# Antibody Fv design against UPF0147 protein ENF51_00280

Target, UPF0147 protein ENF51_00280: MRKVVEKVVKLLEEVINDRTVPRNIREAVRRAKECLMEEGKDLAVRADEAIQILEEVSSDLNLPIYTRTQIWNAISMLEEAQNI

Starting Fv, with heavy (H:) and light (L:) chains each numbered sequentially: VH: EVQLQESGPSLVKPSQTLSLTCSVTGDSITSQVWSWIRKFPGNKLEYMGYINYRGITSYHPSLKSRISITRDTSKNQHYLQLSSVTTEDTATYYCANDLGDYWGEGTLVTVSA VL: DIVLTQSPATLSVTPGDSVSLSCRASQSVSKYLHWYQQKSHESPRLLIKYASTRHSGIPSRFSGSGSGTDFTLSINSVETEDFGMYFCQQLNSLPLTFGGGTKLEIK

Folding the sequences together gives this model.
Amino acid sequence: MRKVVEKVVKLLEEVINDRTVPRNIREAVRRAKECLMEEGKDLAVRADEAIQILEEVSSDLNLPIYTRTQIWNAISMLEEAQNI
Amino acid sequence: EVQLQESGPSLVKPSQTLSLTCSVTGDSITSQVWSWIRKFPGNKLEYMGYINYRGITSYHPSLKSRISITRDTSKNQHYLQLSSVTTEDTATYYCANDLGDYWGEGTLVTVSA
Amino acid sequence: DIVLTQSPATLSVTPGDSVSLSCRASQSVSKYLHWYQQKSHESPRLLIKYASTRHSGIPSRFSGSGSGTDFTLSINSVETEDFGMYFCQQLNSLPLTFGGGTKLEIK
């Protein structure tokens, strides 16, 4: 779980720091990262909240496919970690 | 370290279905988006399609009527099926992750009578 | 479909030469362009992502530049292991597409 969260945070930072990604998307992805980093909550709760944000972001049809793939990978890693 | 390996027949007759397997080691196939790419004689590369984290697929429009990408998470494998092949489908077939940093070794498939 | 046109088709050089390879897109792909190297009998190897970011483990003699429609891969002081095919790929829009490739060969 902790190693998976570290990988997801790094992947989300690539999106957040990509200036070609629309600002509203970068802000939403930043909120998902902040949910994962919130130490006052259970890790499963943090993952669920992050997944919900990232799924909404991934449904944007105007998002470049490379960025959507990064978000899909992040969601997949978090969902896999929750099942264990 | 993630490794990908294609397998399947190297010779297929016209009108048959081409079936290939990509075996993944070093990571779970549910943790990434996986794609199939082929390289034709003459070095032309064509992106064929992907399968995402929920098993949802997207295909190149020219292949949509003939292509199927599926997976078996218990075997950590994903699969390519291409129906009604012709000699124009002769190519080296690769599996890769969709971001392009992991590729299989590739497998040459020849379509010949 | 977004067409990527690579030039020249073949580039013959002596080890130690510095070279530039061109990739032009038929419409803007922003910075969502990757460069790959493919040597004989090998799979493609990611060199540059996002037009200008070297992938992990790629030697510093490789660099990329450009955005929108015009992109360049530069190899400073070509080494003997650099000969082979080079492809660009756009990841902005479906269907994803590759350029026709540039063959880098020894003179």
């Amino acid at each position: 779980m902790r190693k998976v969260v570290e990988k997801v945070v790094k992947l989300l930072e690539e999106v957040i720091n990509d200036r070609t990604v629309p600002r509203n998307i970068r802000e939403a992805v930043r909120r998902a990262k902040e949910c994962l980093m919130e130490e006052g909550k259970d890790l499963a709760v943090r993952a669920d909240e992050a997944i919900q944000i990232l799924e909404e972001v991934s449904s944007d049809l105007n998002l470049p496919i490379y960025t959507r793939t990064q978000i899909w990978n992040a969601i997949s890693m978090l969902e896999e970690a929750q099942n264990i | 370290e993630v490794q990908l390996q294609e397998s399947g027949p190297s010779l297929v007759k016209p009108s048959q279905t081409l079936s290939l397997t990509c075996s993944v080691t070093g990571d779970s196939i549910t943790s990434q988006v996986w794609s199939w790419i082929r390289k034709f004689p003459g070095n032309k590369l064509e992106y064929m399609g992907y399968i995402n984290y929920r098993g949802i697929t997207s295909y190149h429009p020219s292949l949509k009527s003939r292509i199927s990408i599926t997976r078996d998470t218990s075997k950590n494998q994903h699969y390519l099926q291409l129906s009604s092949v012709t000699t124009e489908d002769t190519a080296t077939y690769y599996c890769a992750n969709d971001l392009g940093d992991y590729w299989g070794e590739g497998t040459l498939v020849t379509v010949s009578a | 479909d977004i067409v990527l046109t690579q030039s020249p088709a073949t580039l013959s050089v002596t080890p130690g030469d510095s070279v530039s390879l061109s990739c032009r897109a038929s419409q803007s792909v922003s910075k969502y362009l990757h460069w790959y190297q493919q040597k004989s009998h090998e799979s493609p190897r990611l060199l540059i992502k996002y037009a200008s970011t070297r992938h992990s483990g790629i030697p510093s003699r490789f660099s990329g530049s450009g955005s929108g429609t015009d992109f360049t891969l530069s190899i400073n002081s070509v080494e003997t292991e650099d000969f082979g095919m080079y492809f660009c790929q756009q990841l902005n829009s479906l269907p994803l597409t590759f350029g026709g490739g540039t063959k880098l060969e020894i003179k």

All structures here were computed, and every statement about binding comes from a prediction of the interface, not from a measurement.

## Heavy-chain contacts along the Trp72 helix

Step 1 changed H:Tyr53 to Phe, H:Asp98 to Glu and L:Tyr32 to Val. H:Tyr53 had packed against target residues Trp72, Ile75, Ser76 and Glu79 (unprefixed residues are always the target's). H:Asp98 had hydrogen bonded to Thr69, while L:Tyr32 had hydrogen bonded to Asp18, Thr20 and Thr67 and rested on Pro64 and Tyr66. Applied to the starting design, these mutations were predicted to be highly detrimental to binding. The variant had no reliable placement on the target. Losing the light-chain tyrosine's hydrogen bonds may have contributed, but the effects could not be separated. The starting design remained the template, meaning the best design so far, on which each step was built.

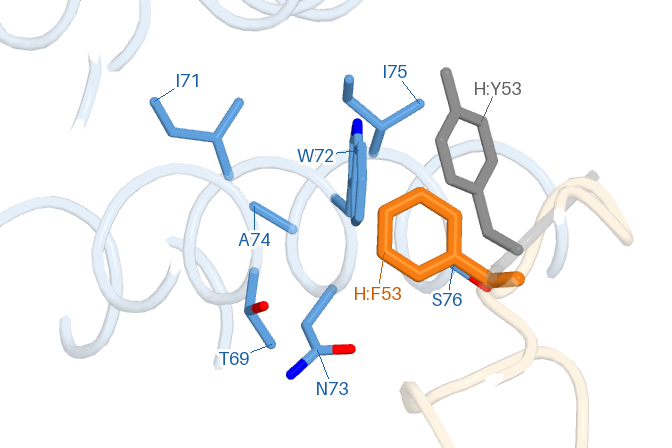
H:Tyr53 to Phe, drawn on the template's pose near Trp72, Ile75 and Ser76, with the old side chain gray, the new one orange and target residues blue. The close-ups each come from a single predicted structure, whose polar contacts are dashed; only those that persist from model to model count as bonds in the text.

Step 2 changed H:Val33 to Ala and H:Tyr53 to His. The valine had packed on Thr69 and Trp72 and made a backbone hydrogen bond to Asn73, and the tyrosine had covered the helix from Trp72 to Glu79. The prediction was that the pair greatly weakened binding, and it was dropped. No trustworthy complex emerged, though alanine plausibly left a gap against Trp72.

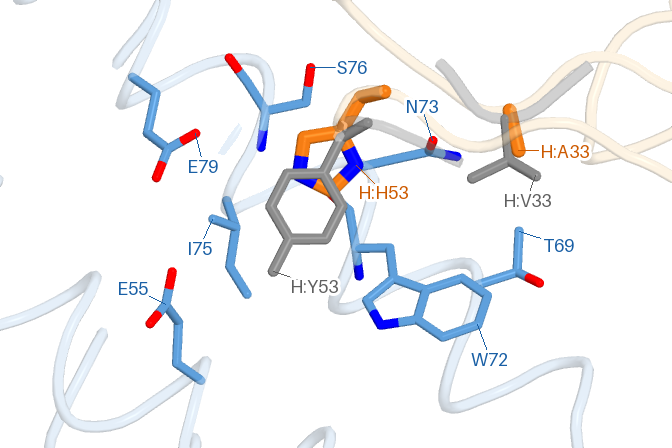
H:Val33 to Ala and H:Tyr53 to His, drawn on the template's pose with Thr69, Trp72, Ile75 and Ser76.

## The light chain around Ile65 and Tyr66

Step 3 changed L:Tyr32 to Asn and L:His34 to Trp. Both old residues had packed on Tyr66, and the tyrosine had also bonded to Asp18, Thr20 and Thr67. Predicted binding by the variant trailed far behind that of the template, which was kept. The binding geometry was uncertain, but tryptophan may have been too bulky for the space beside Tyr66.

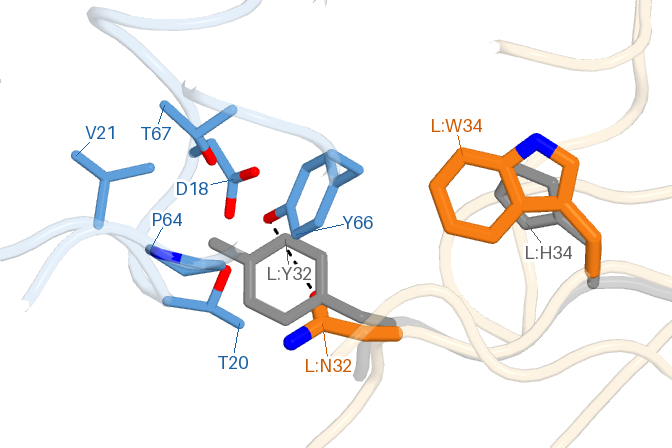
L:Tyr32 to Asn and L:His34 to Trp, with Asp18, Thr20, Pro64 and Tyr66.

Step 4 changed H:Val33, which had lain against Thr69 and Trp72, to Thr, and L:Tyr32, which had spanned Asp18, Thr20 and the Pro64 region, to Pro. The computed verdict was a probable large loss in affinity, so neither was adopted. The model could not dock this variant convincingly. Threonine would put a hydroxyl into a hydrophobic contact, and proline could distort CDR-L1, so either might have been responsible.

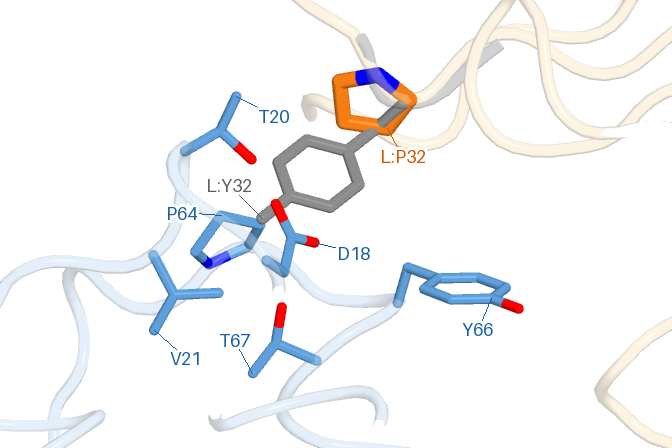
L:Tyr32 to Pro, drawn on the template's pose with Asp18, Thr20, Pro64 and Tyr66.

Step 5 changed L:Tyr50 to Phe and L:Leu91 to Val. The tyrosine had packed on Asp18 and Tyr66. The leucine had packed on Tyr66 and shared a backbone-to-backbone hydrogen bond with it. Following these mutations, the modelled complex showed severely impaired binding, and the template stood. With no dependable structure, the cause was open, although a shorter, β-branched valine might have supported Tyr66 poorly.

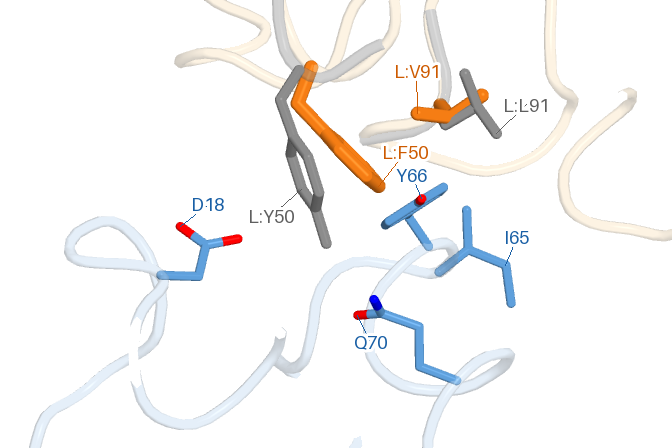
L:Tyr50 to Phe and L:Leu91 to Val, drawn on the template's pose with Asp18, Ile65 and Tyr66.

Step 6 changed L:Asn92 to Phe and L:Leu94 to Ser. Both had engaged Ile65, the asparagine through a main-chain hydrogen bond and the leucine through packing. Where these mutations were made, expected affinity fell steeply, and they were discarded. The variant's position on the target was unresolved. Serine would offer Ile65 little hydrophobic cover, and phenylalanine may have crowded the loop.

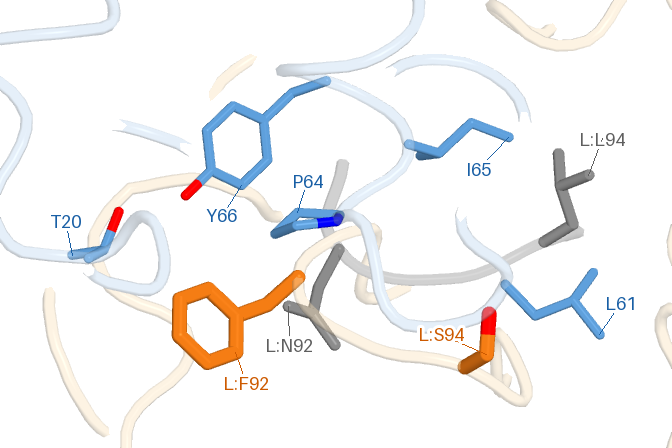
L:Asn92 to Phe and L:Leu94 to Ser, with Pro64, Ile65 and Tyr66.

## CDR-H3 and the neighboring light-chain loops

Step 7 changed H:Asp98 to Ser and L:Tyr50 to Lys. The aspartate had hydrogen bonded to Thr69, and the tyrosine had leaned on Asp18 and Tyr66. Applied to the template, the pair was predicted to be beneficial for binding, and this variant became the new template. H:Ser98 only grazed Thr69, while L:Lys50 still packed on Tyr66. The contacts alone did not explain the gain. Removing a negative charge and adding a positive one may have suited a surface carrying Glu14 and Asp18.

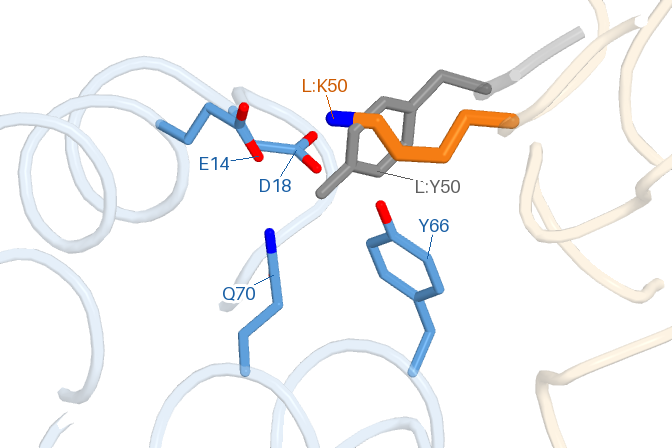
L:Tyr50 to Lys, with Glu14, Asp18, Tyr66 and Gln70.

Step 8 changed H:Trp34, which had made no consistent contact with the target, to Arg, and L:Leu96, which had packed on Ile65, to Ile. The prediction was that they strengthened binding, and both were carried forward. H:Arg34 also had no lasting target contact, and L:Ile96 stayed on Ile65. Nearby, H:Tyr50 and H:Leu99 gained packing on Ile65, with H:Leu99 leaving Tyr66. A closer fit around Ile65 was a plausible reason, though neither mutation could be credited alone.

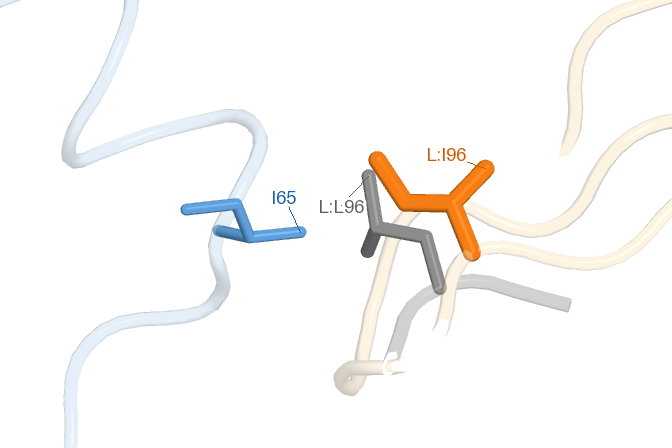
L:Leu96 to Ile, beside Ile65.

Step 9 changed H:Ser98 to Gly and L:Asn92 to Leu. In the current template, the serine had hydrogen bonded to Asn73, and the asparagine's backbone had bonded to that of Ile65. Computed binding by the variant fell far short of the template's, so it was set aside. L:Leu92 kept the backbone bond and added packing on Pro64, but H:Gly98 made no stable contact. The lost Asn73 bond and a more flexible CDR-H3 may have outweighed the extra packing.

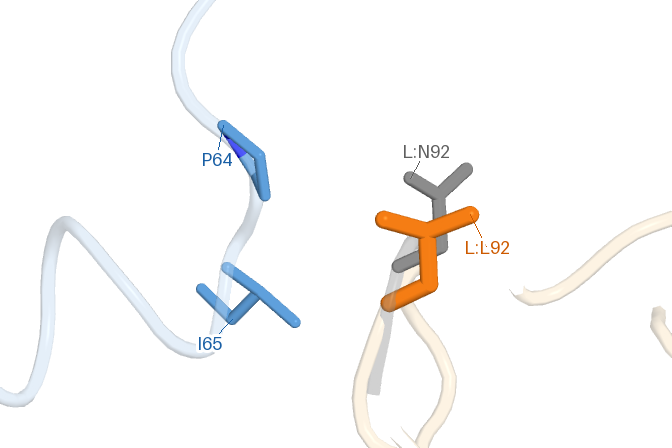
L:Asn92 to Leu, with Pro64 and Ile65.

## The acidic edges and the central helix

Step 10 changed H:Ser28 to Phe, H:Tyr53 to His and H:Arg54 to Ser. The serine had hydrogen bonded to Glu80, the tyrosine had packed on Trp72, Ile75 and Ser76, and the arginine had formed salt bridges with Glu55 and Glu79. The model's reading was a probable loss in affinity, and the template was retained. H:Phe28 packed on Glu80 and Ile84, and H:His53 kept the tyrosine's packing while bonding to Glu55. H:Ser54 merely brushed Glu55. The missing salt bridges were the likeliest cost, since a short, neutral serine cannot pair with glutamates as arginine does.

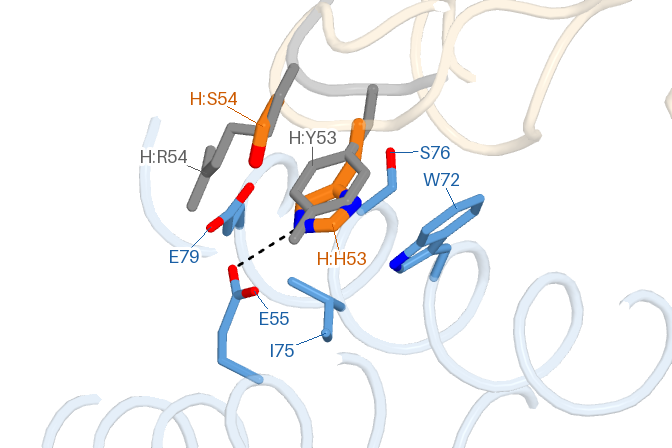
H:Tyr53 to His and H:Arg54 to Ser, with Glu55, Trp72, Ile75 and Glu79.

Step 11 changed H:Ser31 to Thr, H:Gln32 to Thr and H:Leu99 to Met. The serine had lightly touched Asn73, Ser76, Met77 and Glu80. The glutamine had packed on Asn73, and the leucine on Ile65 and Thr69. Following these mutations, the complex showed impaired binding in the prediction, and none was kept. H:Thr31 remained marginal, H:Thr32 no longer held Asn73, and H:Met99 retained Ile65 but lost Thr69. Thinner packing along the helix probably accounted for the decline.

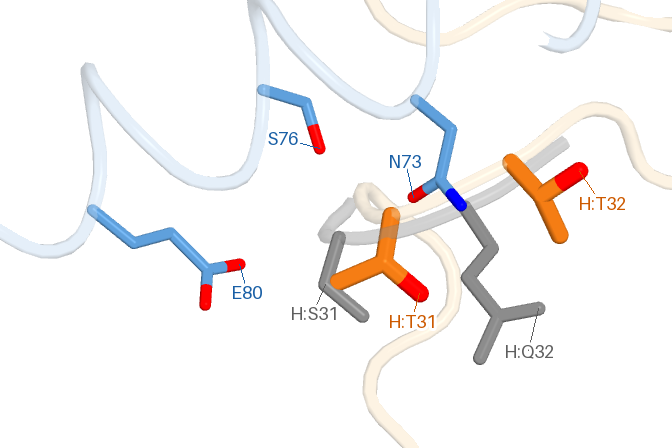
H:Ser31 to Thr and H:Gln32 to Thr, with Asn73, Ser76 and Glu80.

Step 12 changed H:Ser98 to Asn and L:Lys50 back to Tyr. The serine had bonded to Asn73, and in this template the lysine had formed a salt bridge with Asp18 as well as packing on Tyr66. With these mutations, predicted affinity slipped, leaving the template unchanged. H:Asn98 preserved the Asn73 bond, whereas L:Tyr50 packed on Asp18 and Tyr66 without the charge pairing. This suggested that the lysine's charge mattered, although the asparagine may have carried its own cost.

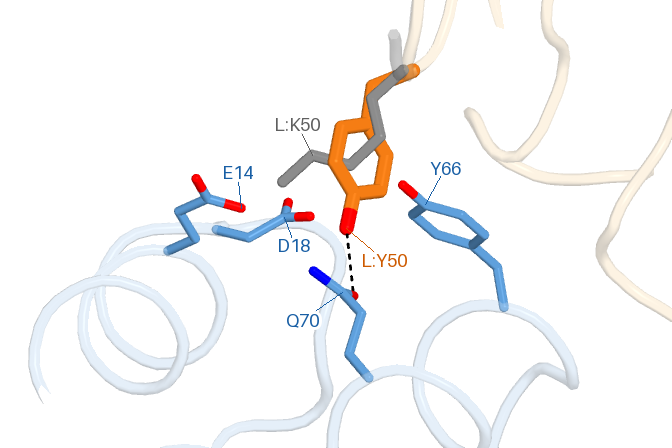
L:Lys50 to Tyr, with Glu14, Asp18 and Tyr66.

## Both chains around Ile65, Tyr66 and Trp72

Step 13 changed H:Leu99 to Phe and L:Leu91 to Arg. The heavy-chain leucine had packed on Ile65 and Thr69, and the light-chain one had held Tyr66 through both side chain and backbone. Applied to this binder, the pair was predicted to be strongly detrimental and was rejected. No credible bound arrangement was found. A larger ring and a long, charged side chain may both have fitted badly in this hydrophobic center.

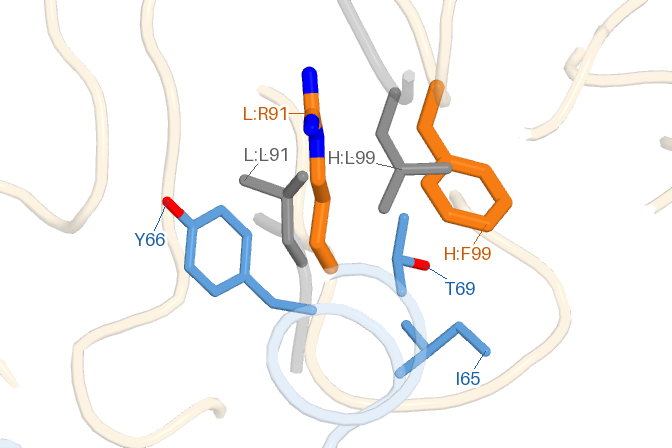
H:Leu99 to Phe and L:Leu91 to Arg, with Ile65, Tyr66 and Thr69.

Step 14 changed H:Val33 to Asn and H:Ser98 to Asn. Both had hydrogen bonded to Asn73, the valine through its backbone, and the valine had also packed on Thr69 and Trp72. The calculation indicated that the pair weakened binding, so it went no further. H:Asn33 still packed on Thr69 and Trp72 but lost the backbone bond. H:Asn98 bonded to Asn73 and packed on Thr69. The lost bond and a polar amide against Trp72 were possible causes, though H:Asn98 had also been part of the loss in step 12.

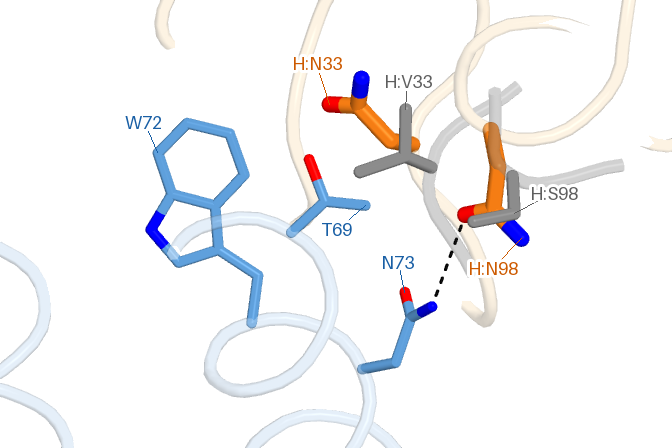
H:Val33 to Asn and H:Ser98 to Asn, with Thr69, Trp72 and Asn73.

Step 15 changed H:Tyr53 to His, L:Tyr32 to Asp and L:His55 to Glu. H:Tyr53 had packed on Trp72, Ile75 and Ser76. L:Tyr32 had bonded to Asp18, Thr20 and Thr67 and packed on Thr20, Pro64 and Tyr66, while L:His55 had made no regular target contact. Predicted binding by the variant surpassed that of the template, which it replaced. H:His53 packed on Trp72 and Ile75, L:Asp32 retained only Pro64, and L:Glu55 stayed clear of the target. L:Lys50 gained a hydrogen bond to Thr20.

The net loss of contacts left this gain largely unexplained, though the smaller L:Asp32 may have given L:Lys50 room or helped orient it. The result showed that L:Tyr32 was replaceable in this background, and suggested that H:His53 had not driven the losses in steps 2 and 10.

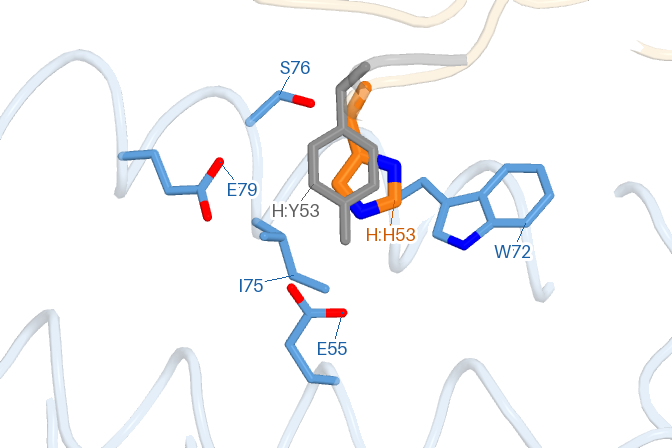
H:Tyr53 to His, with Glu55, Trp72, Ile75, Ser76 and Glu79.

Step 16 changed H:Tyr50 to His and L:Leu91 to Glu. The tyrosine had packed on Ile65 and Trp72, and the leucine had packed and backbone-bonded against Tyr66. The computed verdict was a probable large loss in affinity, and the template was kept. The model gave no firm orientation for the complex. Burying a carboxylate beside Tyr66 would be costly, and histidine may have covered Ile65 and Trp72 less well.

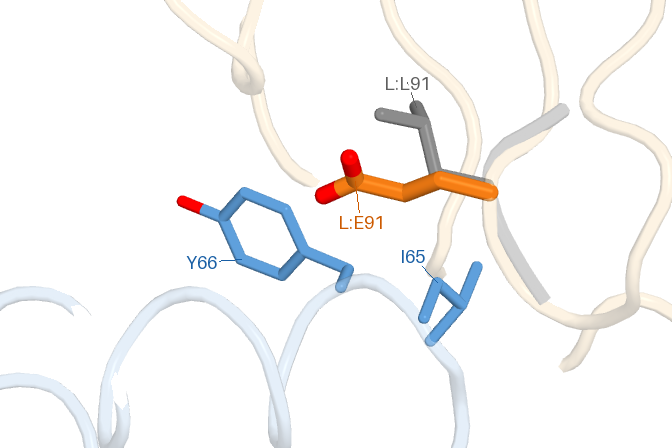
L:Leu91 to Glu, drawn on the template's pose with Ile65 and Tyr66.

## The whole interface

The best design overall came from step 15. It carried H:Trp34 to Arg, H:Tyr53 to His, H:Asp98 to Ser, L:Tyr32 to Asp, L:Tyr50 to Lys, L:His55 to Glu and L:Leu96 to Ile. It was predicted to bind far better than the starting Fv, with a confidently modelled interface.

Its sequence: VH: EVQLQESGPSLVKPSQTLSLTCSVTGDSITSQVRSWIRKFPGNKLEYMGYINHRGITSYHPSLKSRISITRDTSKNQHYLQLSSVTTEDTATYYCANSLGDYWGEGTLVTVSA VL: DIVLTQSPATLSVTPGDSVSLSCRASQSVSKDLHWYQQKSHESPRLLIKKASTRESGIPSRFSGSGSGTDFTLSINSVETEDFGMYFCQQLNSLPITFGGGTKLEIK

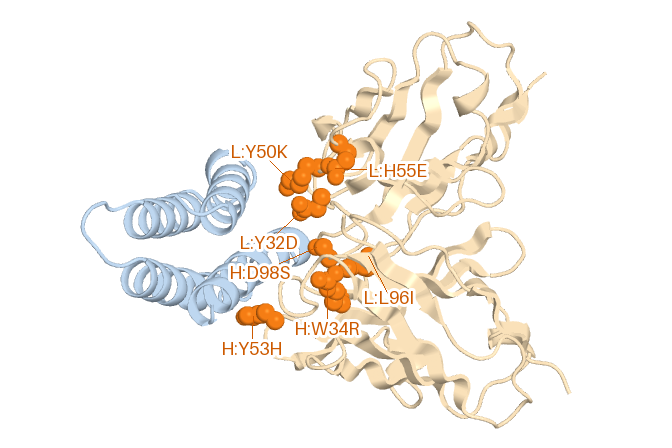
The whole complex, with the target pale blue, the binder pale orange and side chains that differ from the start as orange spheres.

The predictions favored a hydrophobic center around Ile65, Tyr66, Thr69 and Trp72. Medium-sized aliphatic side chains at H:Val33, H:Leu99, L:Leu91, L:Leu94 and L:Ile96 supplied much of it, with rings at H:Tyr50, H:His53 and L:His34. Backbone hydrogen bonds from L:Leu91 to Tyr66, L:Asn92 to Ile65, H:Val33 to Asn73 and H:Thr30 to Ser76 held the loops against the target.

Around that center, the predictions favored positive charges facing acidic residues: H:Arg54 toward Glu55 and Glu79, and L:Lys50 toward Asp18. Small hydrogen-bonding side chains suited H:Ser98 by Asn73 and H:Ser28 by Glu80.

Because mutations always came in groups, the cautions apply to combinations more firmly than to single residues. The predictions argued against removing either positive charge, putting glycine at H:98, shrinking H:Val33 or L:Leu94 or making them polar, and adding bulk at H:Leu99 or L:His34. Every variant that replaced L:Leu91, whether with a smaller or a charged residue, was predicted to bind far worse.